A nanobody against the gamma subunit of Arabidopsis ATP synthase

The starting design was a 123-residue nanobody (VHH) that lay against a strand and a neighbouring helix of its target, mitochondrial ATP synthase subunit gamma (ATPC) from Arabidopsis thaliana. All structures and outcomes described here were model predictions, untested by experiment.

Target sequence: ISTQVVRNRMKSVKNIQKITKAMKMVAASKLRAVQGRAENSRGLWQPFTALLGDNPSIDVKKSVVVTLSSDKGLCGGINSTVVKVSRALYKLNAGPEKEVQFVIVGEKAKAIMFRDSKNDIVLSVTELNKNPLNYAQVSVLADDILKNVEFDALRIVYNKFHSVVAFLPTVSTVLSPEIIEKESEIGGKLGELDSYEIEGGETKGEILQNLAEFQFSCVMFNAVLENACSEMGARMSAMDSSSRNAGEMLDRLTLTYNRTRQASITTELIEIISGASALEAAK

Starting binder sequence: EVQLVESGGGVVQPGRSLRLSCAASGFTFSDYAMHWVRQAPGKGLEWIGNIYYSGSTFYNPSLKSLVTISRDDSTNTLYLQMNSLRAEDTAIYYCARLPKYYSWSGRLYMDVWGKGTLVTVSS

Predicted structure:
């Protein structure tokens, strides 16, 4: 009777162990498929940052926070972390003459932030990673974002992949052409660009716009790949922990099963011998 | 209830101009990009263009010189200005909303549609 309850629990735990082992292997396979691409994409936008400047703490009137999260859970704290960072950026940049808007990628951050930040969310995209991503697809997403927002600074919040046991919450900042030009006049960085001959009849403003758009698409491509790697790594770790916990529980249940079986035999013998006296002693 | 209602259709002579309106209700109009689409008799849907909340417009290349899309967020109204109308511009004209919350793989470019307004271009 009680041994049957223990046995049924053992069956359930064994099934959980099997499922979590399978989920770990799927996450490992997906991580291997994307990891090299994420690492190779890290250099795509570095030359543009050197040219355009890097001032992530710049005080601007219009900030847009792009929050990258997963569509599926069971990936540790990667989703709660990007929401926490995104909310901190909101607090730092919101004010009487300052506006902060959110763009949310992924179901998990959407679900959290819709409860208390919905009025500030201008765009939300889910199921981005349902199929393998390439630069062209991410560049379409980047274009969708640019069409839906006006910004002085875009801040992309994601988890940079470090290892299967570690991810690094990261904020990458892309400035608008207007802010880049203003900062260039103060700091002189883009004065070097003015010394180059501009071919093809484009204005300095058009060139800066094209560079900023390309910078954003490159940063988005890297960030999406990095976040996918961090998701898969965190899921591997979570599934490994769950599978080990299930194994430990199965071991304890096996001991309980053996003890319960032995106790059941002993109790039957005591009840047969002790009869009415055991019934009266039991209140 | 989210609702789009077109108006301004009717019979018009070739070469003339016509301005269509689309009244929006039940949602924050200023937050959404909007489309104009038409359907000529016996034909499929043809995208005319769209306008984002910023005022940025994008047009079907074949219609770009003939149409202008605008919006007035204070009256929740979307407009389509059509110039130099031709017989082939005879169609039912619809406004539609671009969703700002969407699934990438199952994306609908137009989640809310008006009932349409008929424009007939004839002598």
């Amino acid at each position: 009777i009680s041994t049957q309850v223990v046995r049924n629990r053992m069956k359930s735990v064994k099934n959980i162990q099997k499922i979590t082992k399978a989920m770990k292997m799927v996450a490992a396979s997906k991580l291997r498929a994307v990891q090299g691409r994420a690492e190779n994409s890290r250099g795509l936008w570095q030359p543009f940052t050197a040219l355009l400047g890097d001032n992530p703490s710049i005080d601007v009137k219009k900030s847009v926070v792009v929050t990258l999260s997963s569509d599926k859970g069971l990936c540790g704290g990667i989703n709660s972390t990007v929401v926490k960072v995104s909310r901190a950026l909101y607090k730092l940049n919101a004010g009487p003459e300052k506006e902060v808007q959110f763009v949310i990628v992924g179901e998990k951050a959407k679900a959290i932030m819709f409860r208390d930040s919905k009025n500030d969310i201008v765009l939300s995209v889910t199921e981005l990673n349902k199929n393998p991503l390439n630069y062209a697809q991410v560049s379409v997403l980047a274009d969708d974002i640019l069409k839906n927002v006006e910004f002085d600074a875009l801040r992309i919040v994601y988890n940079k992949f470090h290892s299967v046991v570690a991810f690094l919450p990261t904020v990458s900042t892309v400035l608008s052409p207007e802010i880049i030009e203003k900062e260039s006049e103060i700091g002189g960085k883009l004065g070097e660009l003015d010394s180059y001959e501009i071919e093809g009849g484009e204005t300095k403003g058009e060139i800066l716009q094209n560079l900023a758009e390309f910078q954003f698409s490159c940063v988005m491509f890297n960030a999406v790949l990095e976040n996918a790697c961090s998701e898969m790594g965190a899921r591997m770790s979570a599934m490994d922990s769950s599978s080990r916990n299930a194994g430990e529980m199965l071991d304890r249940l096996t001991l309980t099963y053996n003890r319960t079986r032995q106790a059941s035999i002993t109790t039957e013998l005591i009840e047969i011998i002790s009869g009415a006296s055991a019934l009266e002693a039991a209140k | 209830e989210v609702q789009l209602v077109e108006s301004g259709g009717g019979v018009v002579q070739p070469g003339r101009s016509l301005r269509l309106s689309c009244a929006a209700s039940g949602f924050t109009f200023s937050d959404y990009a909007m489309h104009w689409v038409r359907q000529a008799p016996g034909k499929g849907l043809e995208w005319i263009g769209n306008i984002y909340y910023s005022g940025s417009t994008f047009y079907n290349p074949s219609l770009k010189s003939l149409v202008t899309i605008s919006r007035d967020d204070s009256t929740n109204t979307l407009y389509l200005q059509m110039n130099s109308l031709r017989a082939e511009d005879t169609a039912i004209y619809y406004c539609a909303r671009l969703p700002k919350y969407y699934s990438w793989s199952g994306r609908l470019y137009m989640d809310v549609w008006g009932k349409g307004t008929l424009v007939t271009v004839s002598s």

Numbering is sequential along each chain and follows no antibody scheme. In the binder's CDR3 loop, K100, Y102 and W104 formed backbone hydrogen bonds with the target strand at S124 and T126. W104 also rested against target V125, L128, Q137, V140 and L141. Binder S103 and S105 hydrogen-bonded to target E127, and binder R107 formed a salt bridge with target D144. CDR2 met target K147, N148 and E150. Each round was built on and compared with the baseline, the best design up to that point.

1. The L98→W + L108→E replacements sharply reduced predicted affinity for the target. Neither leucine had made a steady contact, and the variant could not be placed reliably on the target. Tryptophan may have been too bulky at position 98, but its effect could not be separated from that of the glutamate. The starting design remained the baseline.

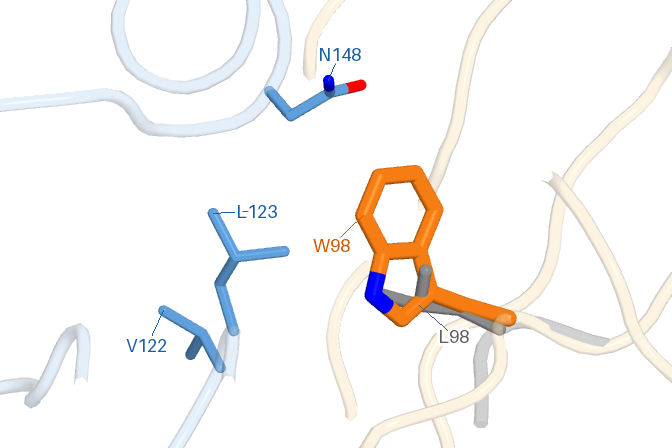
L98→W near target V122, L123 and N148, with the old binder laid onto the new pose, the old side chain gray, the new one orange and target residues blue. Here and below, any dashes link polar atoms that lie close in one sampled model; the discussion ignores those that don't recur across predictions.

2. With A33→T + L98→F + M110→Y, the binder was predicted to hold the target far more tightly. None of the three original residues had engaged the target steadily. T33, in CDR1, now touched target N148 and hydrogen-bonded to its backbone, while F98 settled against target L123, D144 and N148. Y110 made no lasting contact. Binder H35, W47 and N50 gained contacts with target K147 or N148, although binder Y53 let go of N148. The small polar group and the phenyl ring plausibly improved the fit around the end of the target helix, but the credit belonged to the set. All three were carried forward.

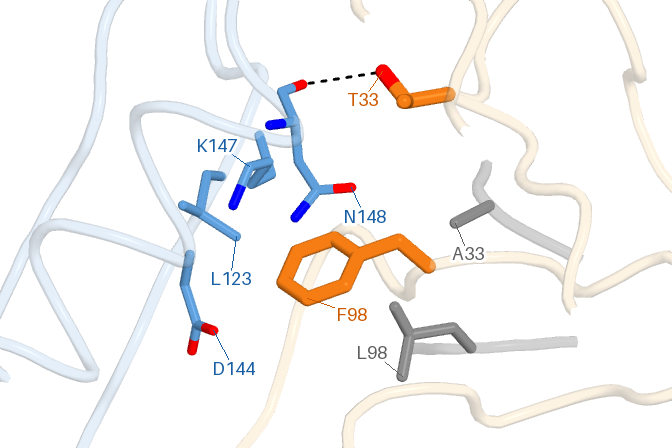
L98→F and A33→T with target L123, D144, K147 and N148.

3. Y53→H + L108→E gave a poorer predicted binder than the baseline. Y53 had lain against target Q101 and V122, hydrogen-bonding to Q101 and the backbone of E150. The smaller histidine only grazed target K62, E99 and Q101, and binder position 108 stayed out of contact. Either replacement could have caused the loss, and neither was kept.

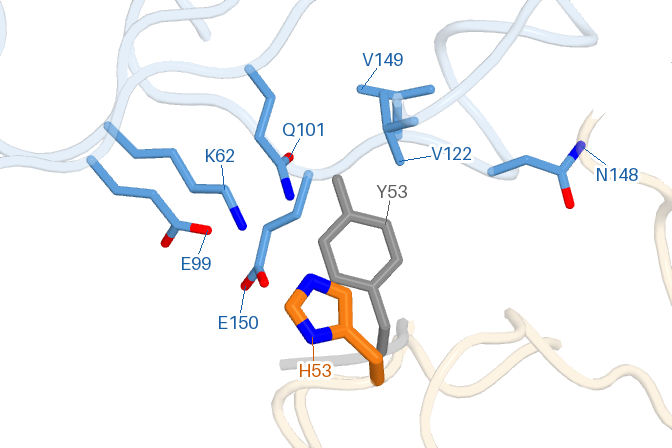
Y53→H with target K62, E99, Q101, V122 and E150.

4. For L108→E alone, the modelled outcome was probably a loss. Neither leucine nor glutamate touched the target steadily. Binder Y109 gained a hydrogen bond to target D143, among other new contacts, while binder Y53 and F58 lost packing against target Q101 and K147, respectively. This mixed exchange offered no clear explanation, and the baseline stood.

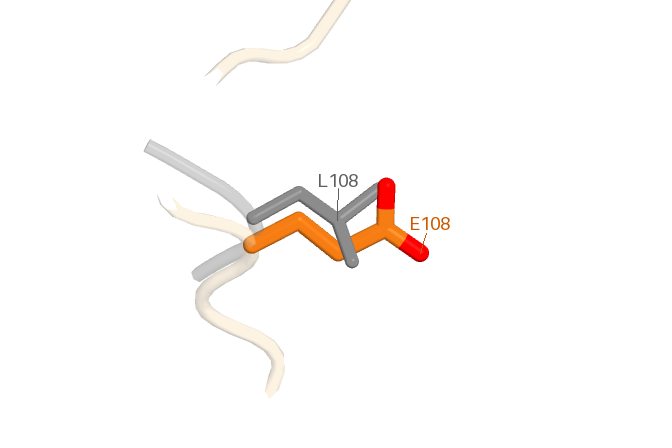
L108→E, with no target residue close enough to be drawn.

5. Introducing S30→D + Y53→K + V112→Y slightly raised predicted binding. Lysine gave up the tyrosine's hydrogen bonds and merely brushed target Q101, while positions 30 and 112 had no stable contacts before or after. Binder W104 picked up contact with target V125. The source of the gain was unclear, but the contacts of Y53 were evidently dispensable in this combination. This design became the baseline.

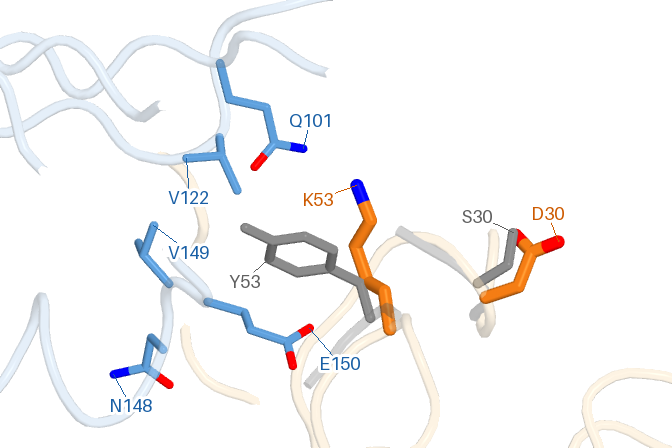
Y53→K and S30→D with target Q101, V122, N148, V149 and E150.

6. The L108→E + Y109→N + Y110→F replacements were about neutral for predicted affinity. None of these positions engaged the target steadily in either design. Binder S103 traded its hydrogen bond to target E127 for simple contact, and binder R107 reached target V140 as W104 left target V125. This stretch of CDR3 appeared tolerant of change, but the replacements were not kept.

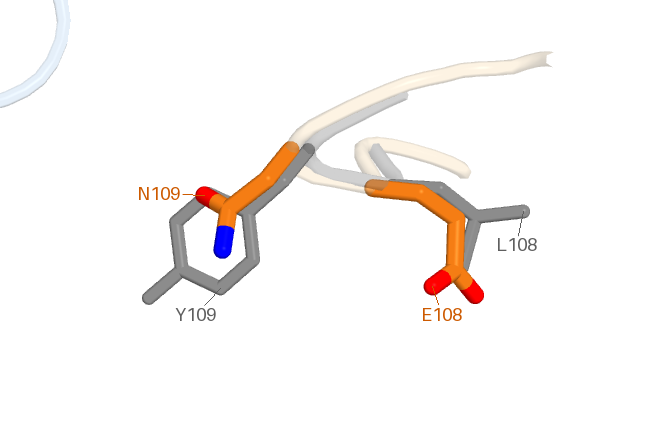
L108→E and Y109→N, with no target residue near enough to show.

7. With K53→F + R107→Q, the binder was predicted to hold the target far more loosely. F53 gained contact with target V122, but neutral Q107 lost the salt bridge to target D144 and found no other partner. Binder Y52 and F58 also lost packing against target K147, and S105 lost its bond to target E127. The missing charge pair was a plausible cause, although it was not tested alone. The baseline was unchanged.

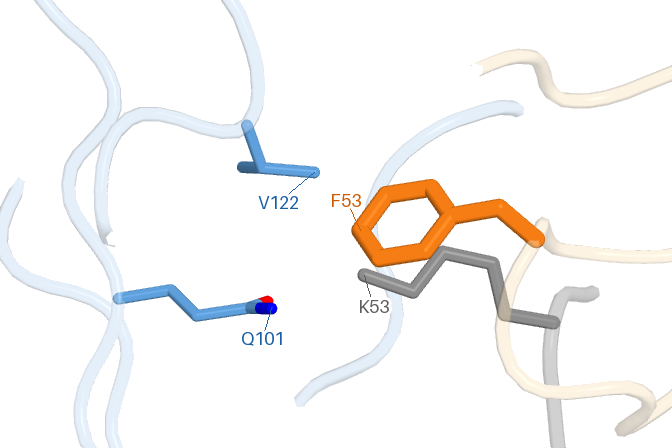
K53→F with target Q101 and V122.

8. L108→D + Y109→T + Y110→F left predicted binding on par with the baseline. As in round 6, neither the old nor the new side chains held the target, and binder S103 stayed against target E127 without its hydrogen bond. That particular bond therefore seemed to matter little. The replacements were set aside.

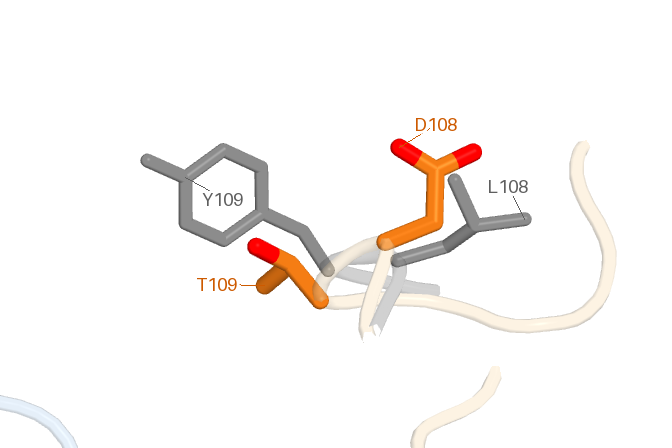
L108→D and Y109→T, with no target residue within drawing range.

9. The computed outcome of S54→K + Y102→V was a loss in binding. S54 had hydrogen-bonded to target E150, whereas K54 formed a salt bridge with target E99. V102 preserved the backbone pairing and the contact with target V125, but lacked the tyrosine's reach to target L123 and its hydrogen bond to D144. Valine generally suits strands, yet this site may have needed the ring and hydroxyl too. Losing the E150 bond could also have contributed. Both replacements were dropped.

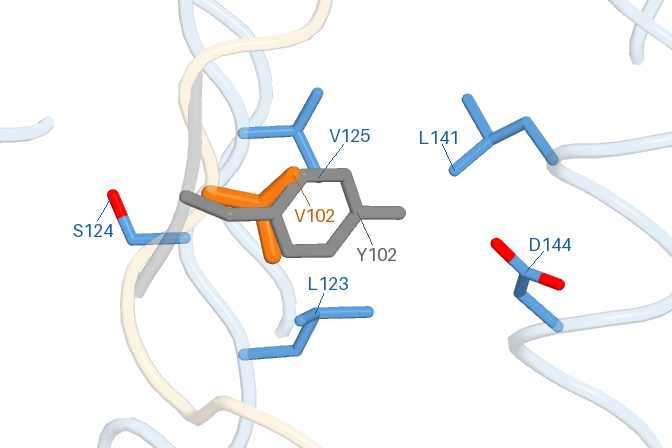
Y102→V with target L123, S124, V125, L141 and D144.

10. Introducing L108→E + Y109→T slightly raised predicted binding. Neither position had a steady target contact before or after, so contacts did not explain the gain. E108 had probably been unfavorable alone in round 4, which suggested that its effect depended on the surrounding sequence. The pair joined the baseline.

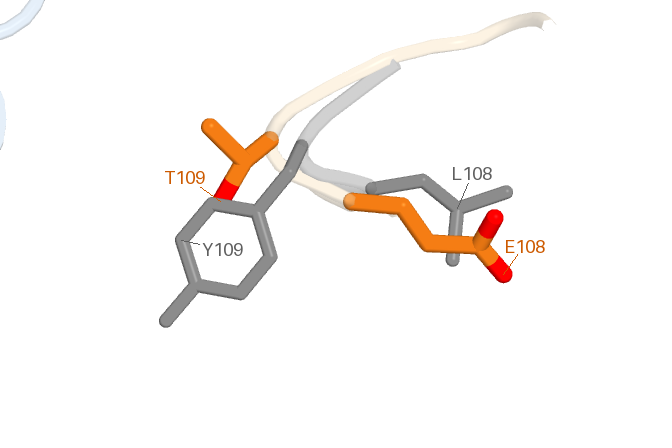
L108→E and Y109→T, with no target residue close enough to appear.

11. The W104→S replacement greatly reduced predicted affinity. Tryptophan had covered the largely hydrophobic patch of target L128, Q137, V140 and L141. Serine kept the backbone pairing with target T126 and added hydrogen bonds to the backbone of T126, E127 and L128, but within the patch it reached only L128. The binder shifted, and its contacts around target N148 rearranged. Since this replacement stood alone, it suggested that extra hydrogen bonds could not make up for burying a large nonpolar surface. W104 was retained.

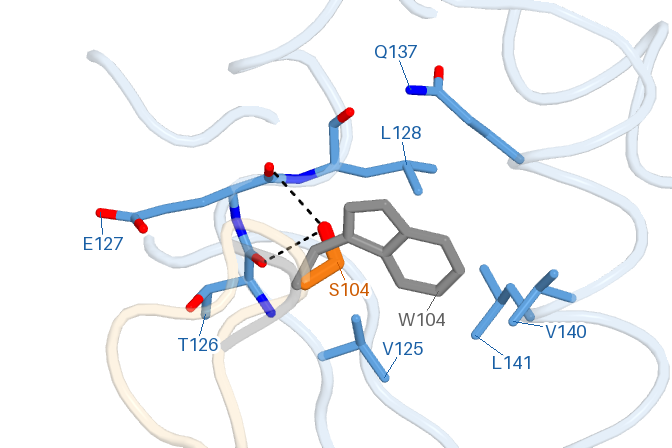
W104→S with target T126, E127, L128, Q137, V140 and L141.

12. With L63→V + S65→G + Y110→F, the binder was predicted to hold the target much as the baseline did. The two framework positions and position 110 made no regular contact in either form. Binder F98 lost touch with target L123 at no evident net cost. The baseline stayed as it was.

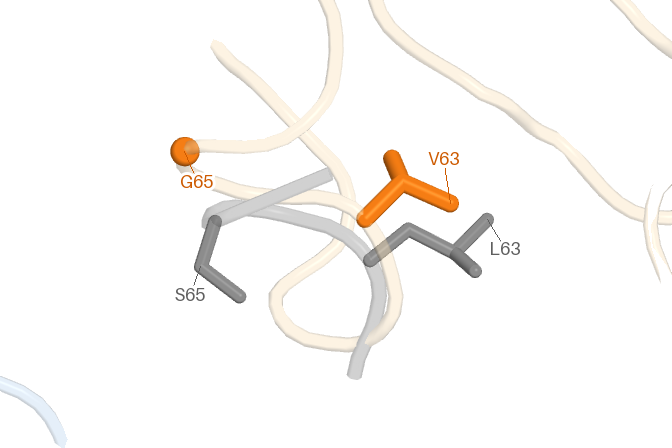
L63→V and S65→G, with no target residue near enough to be drawn.

13. K53→R + S54→T + Y110→F gave a binder expected to be on par with the baseline. Arginine skimmed target Q101 as lysine had, threonine kept the hydrogen bond to target E150, and position 110 remained uninvolved. Similar chemistry and unchanged contacts presumably accounted for the result. None was adopted.

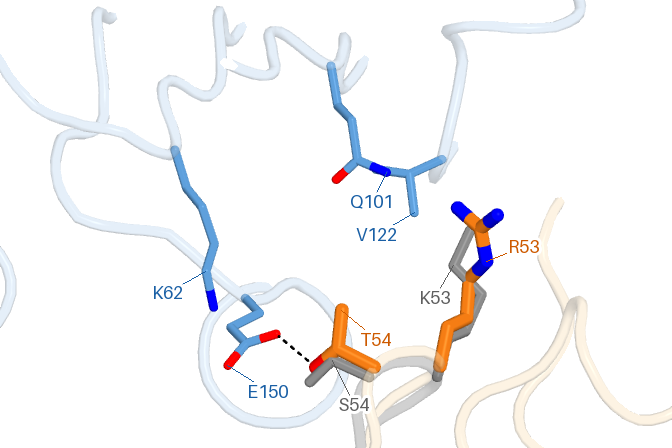
S54→T and K53→R with target K62, Q101, V122 and E150.

14. The predicted outcome of K100→V + S105→R + R107→K was a large loss in binding. In the baseline, K100 had paired with the backbone of target S124, S105 had bonded to target E127, and R107 had met target V140 and D144. The variant had no reliable placement, so no single replacement could be blamed. Keeping a positive charge at 107 was not enough in this combination, and all three were discarded.

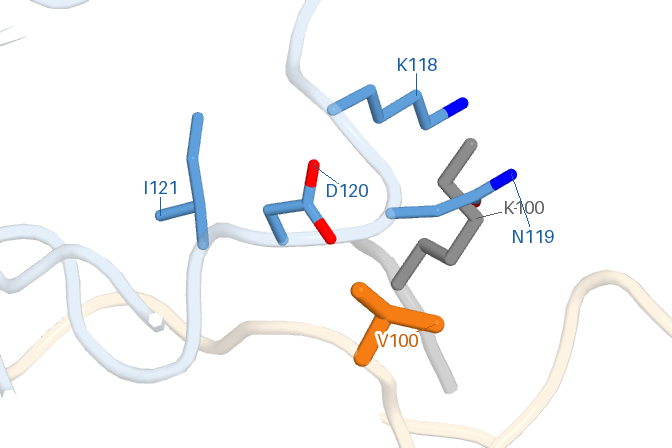
K100→V near target K118, N119, D120 and I121, with the old binder laid onto the new pose.

The best design overall came from round 10 and carried S30→D + A33→T + Y53→K + L98→F + L108→E + Y109→T + M110→Y + V112→Y. It was predicted to bind far better than the start, with a confidently modelled interface, and the largest step had come in round 2.

Final binder sequence: EVQLVESGGGVVQPGRSLRLSCAASGFTFDDYTMHWVRQAPGKGLEWIGNIYKSGSTFYNPSLKSLVTISRDDSTNTLYLQMNSLRAEDTAIYYCARFPKYYSWSGRETYDYWGKGTLVTVSS

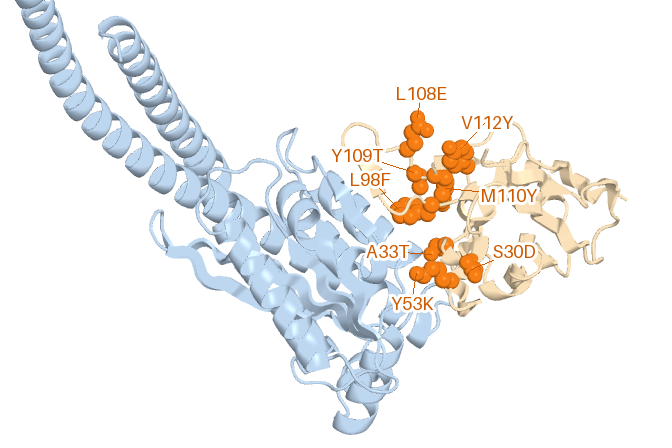
The whole final complex, with the target pale blue, the binder pale orange and side chains that differ from the start as orange spheres.

Against this target, the predictions favored a CDR3 that paired its backbone with target S124 and T126 through binder positions 100, 102 and 104. The clearest side-chain preference was for a large aromatic at 104, covering target L128, V140 and L141. Combined replacements also pointed to tyrosine at 102 and arginine at 107, both meeting target D144, while serines at 103 and 105 served target E127.

Around target K147 and N148, the favored designs had a small polar threonine at 33 together with phenylalanine at 98, supported by binder H35, W47, N50, Y52 and F58. Either serine or threonine at 54 supplied a hydroxyl for target E150. Binder positions 53, 63, 65 and 108 to 110 allowed some variation, depending on context. The predictions argued against shrinking W104, and against combinations that removed Y102 or R107 or placed tryptophan at 98.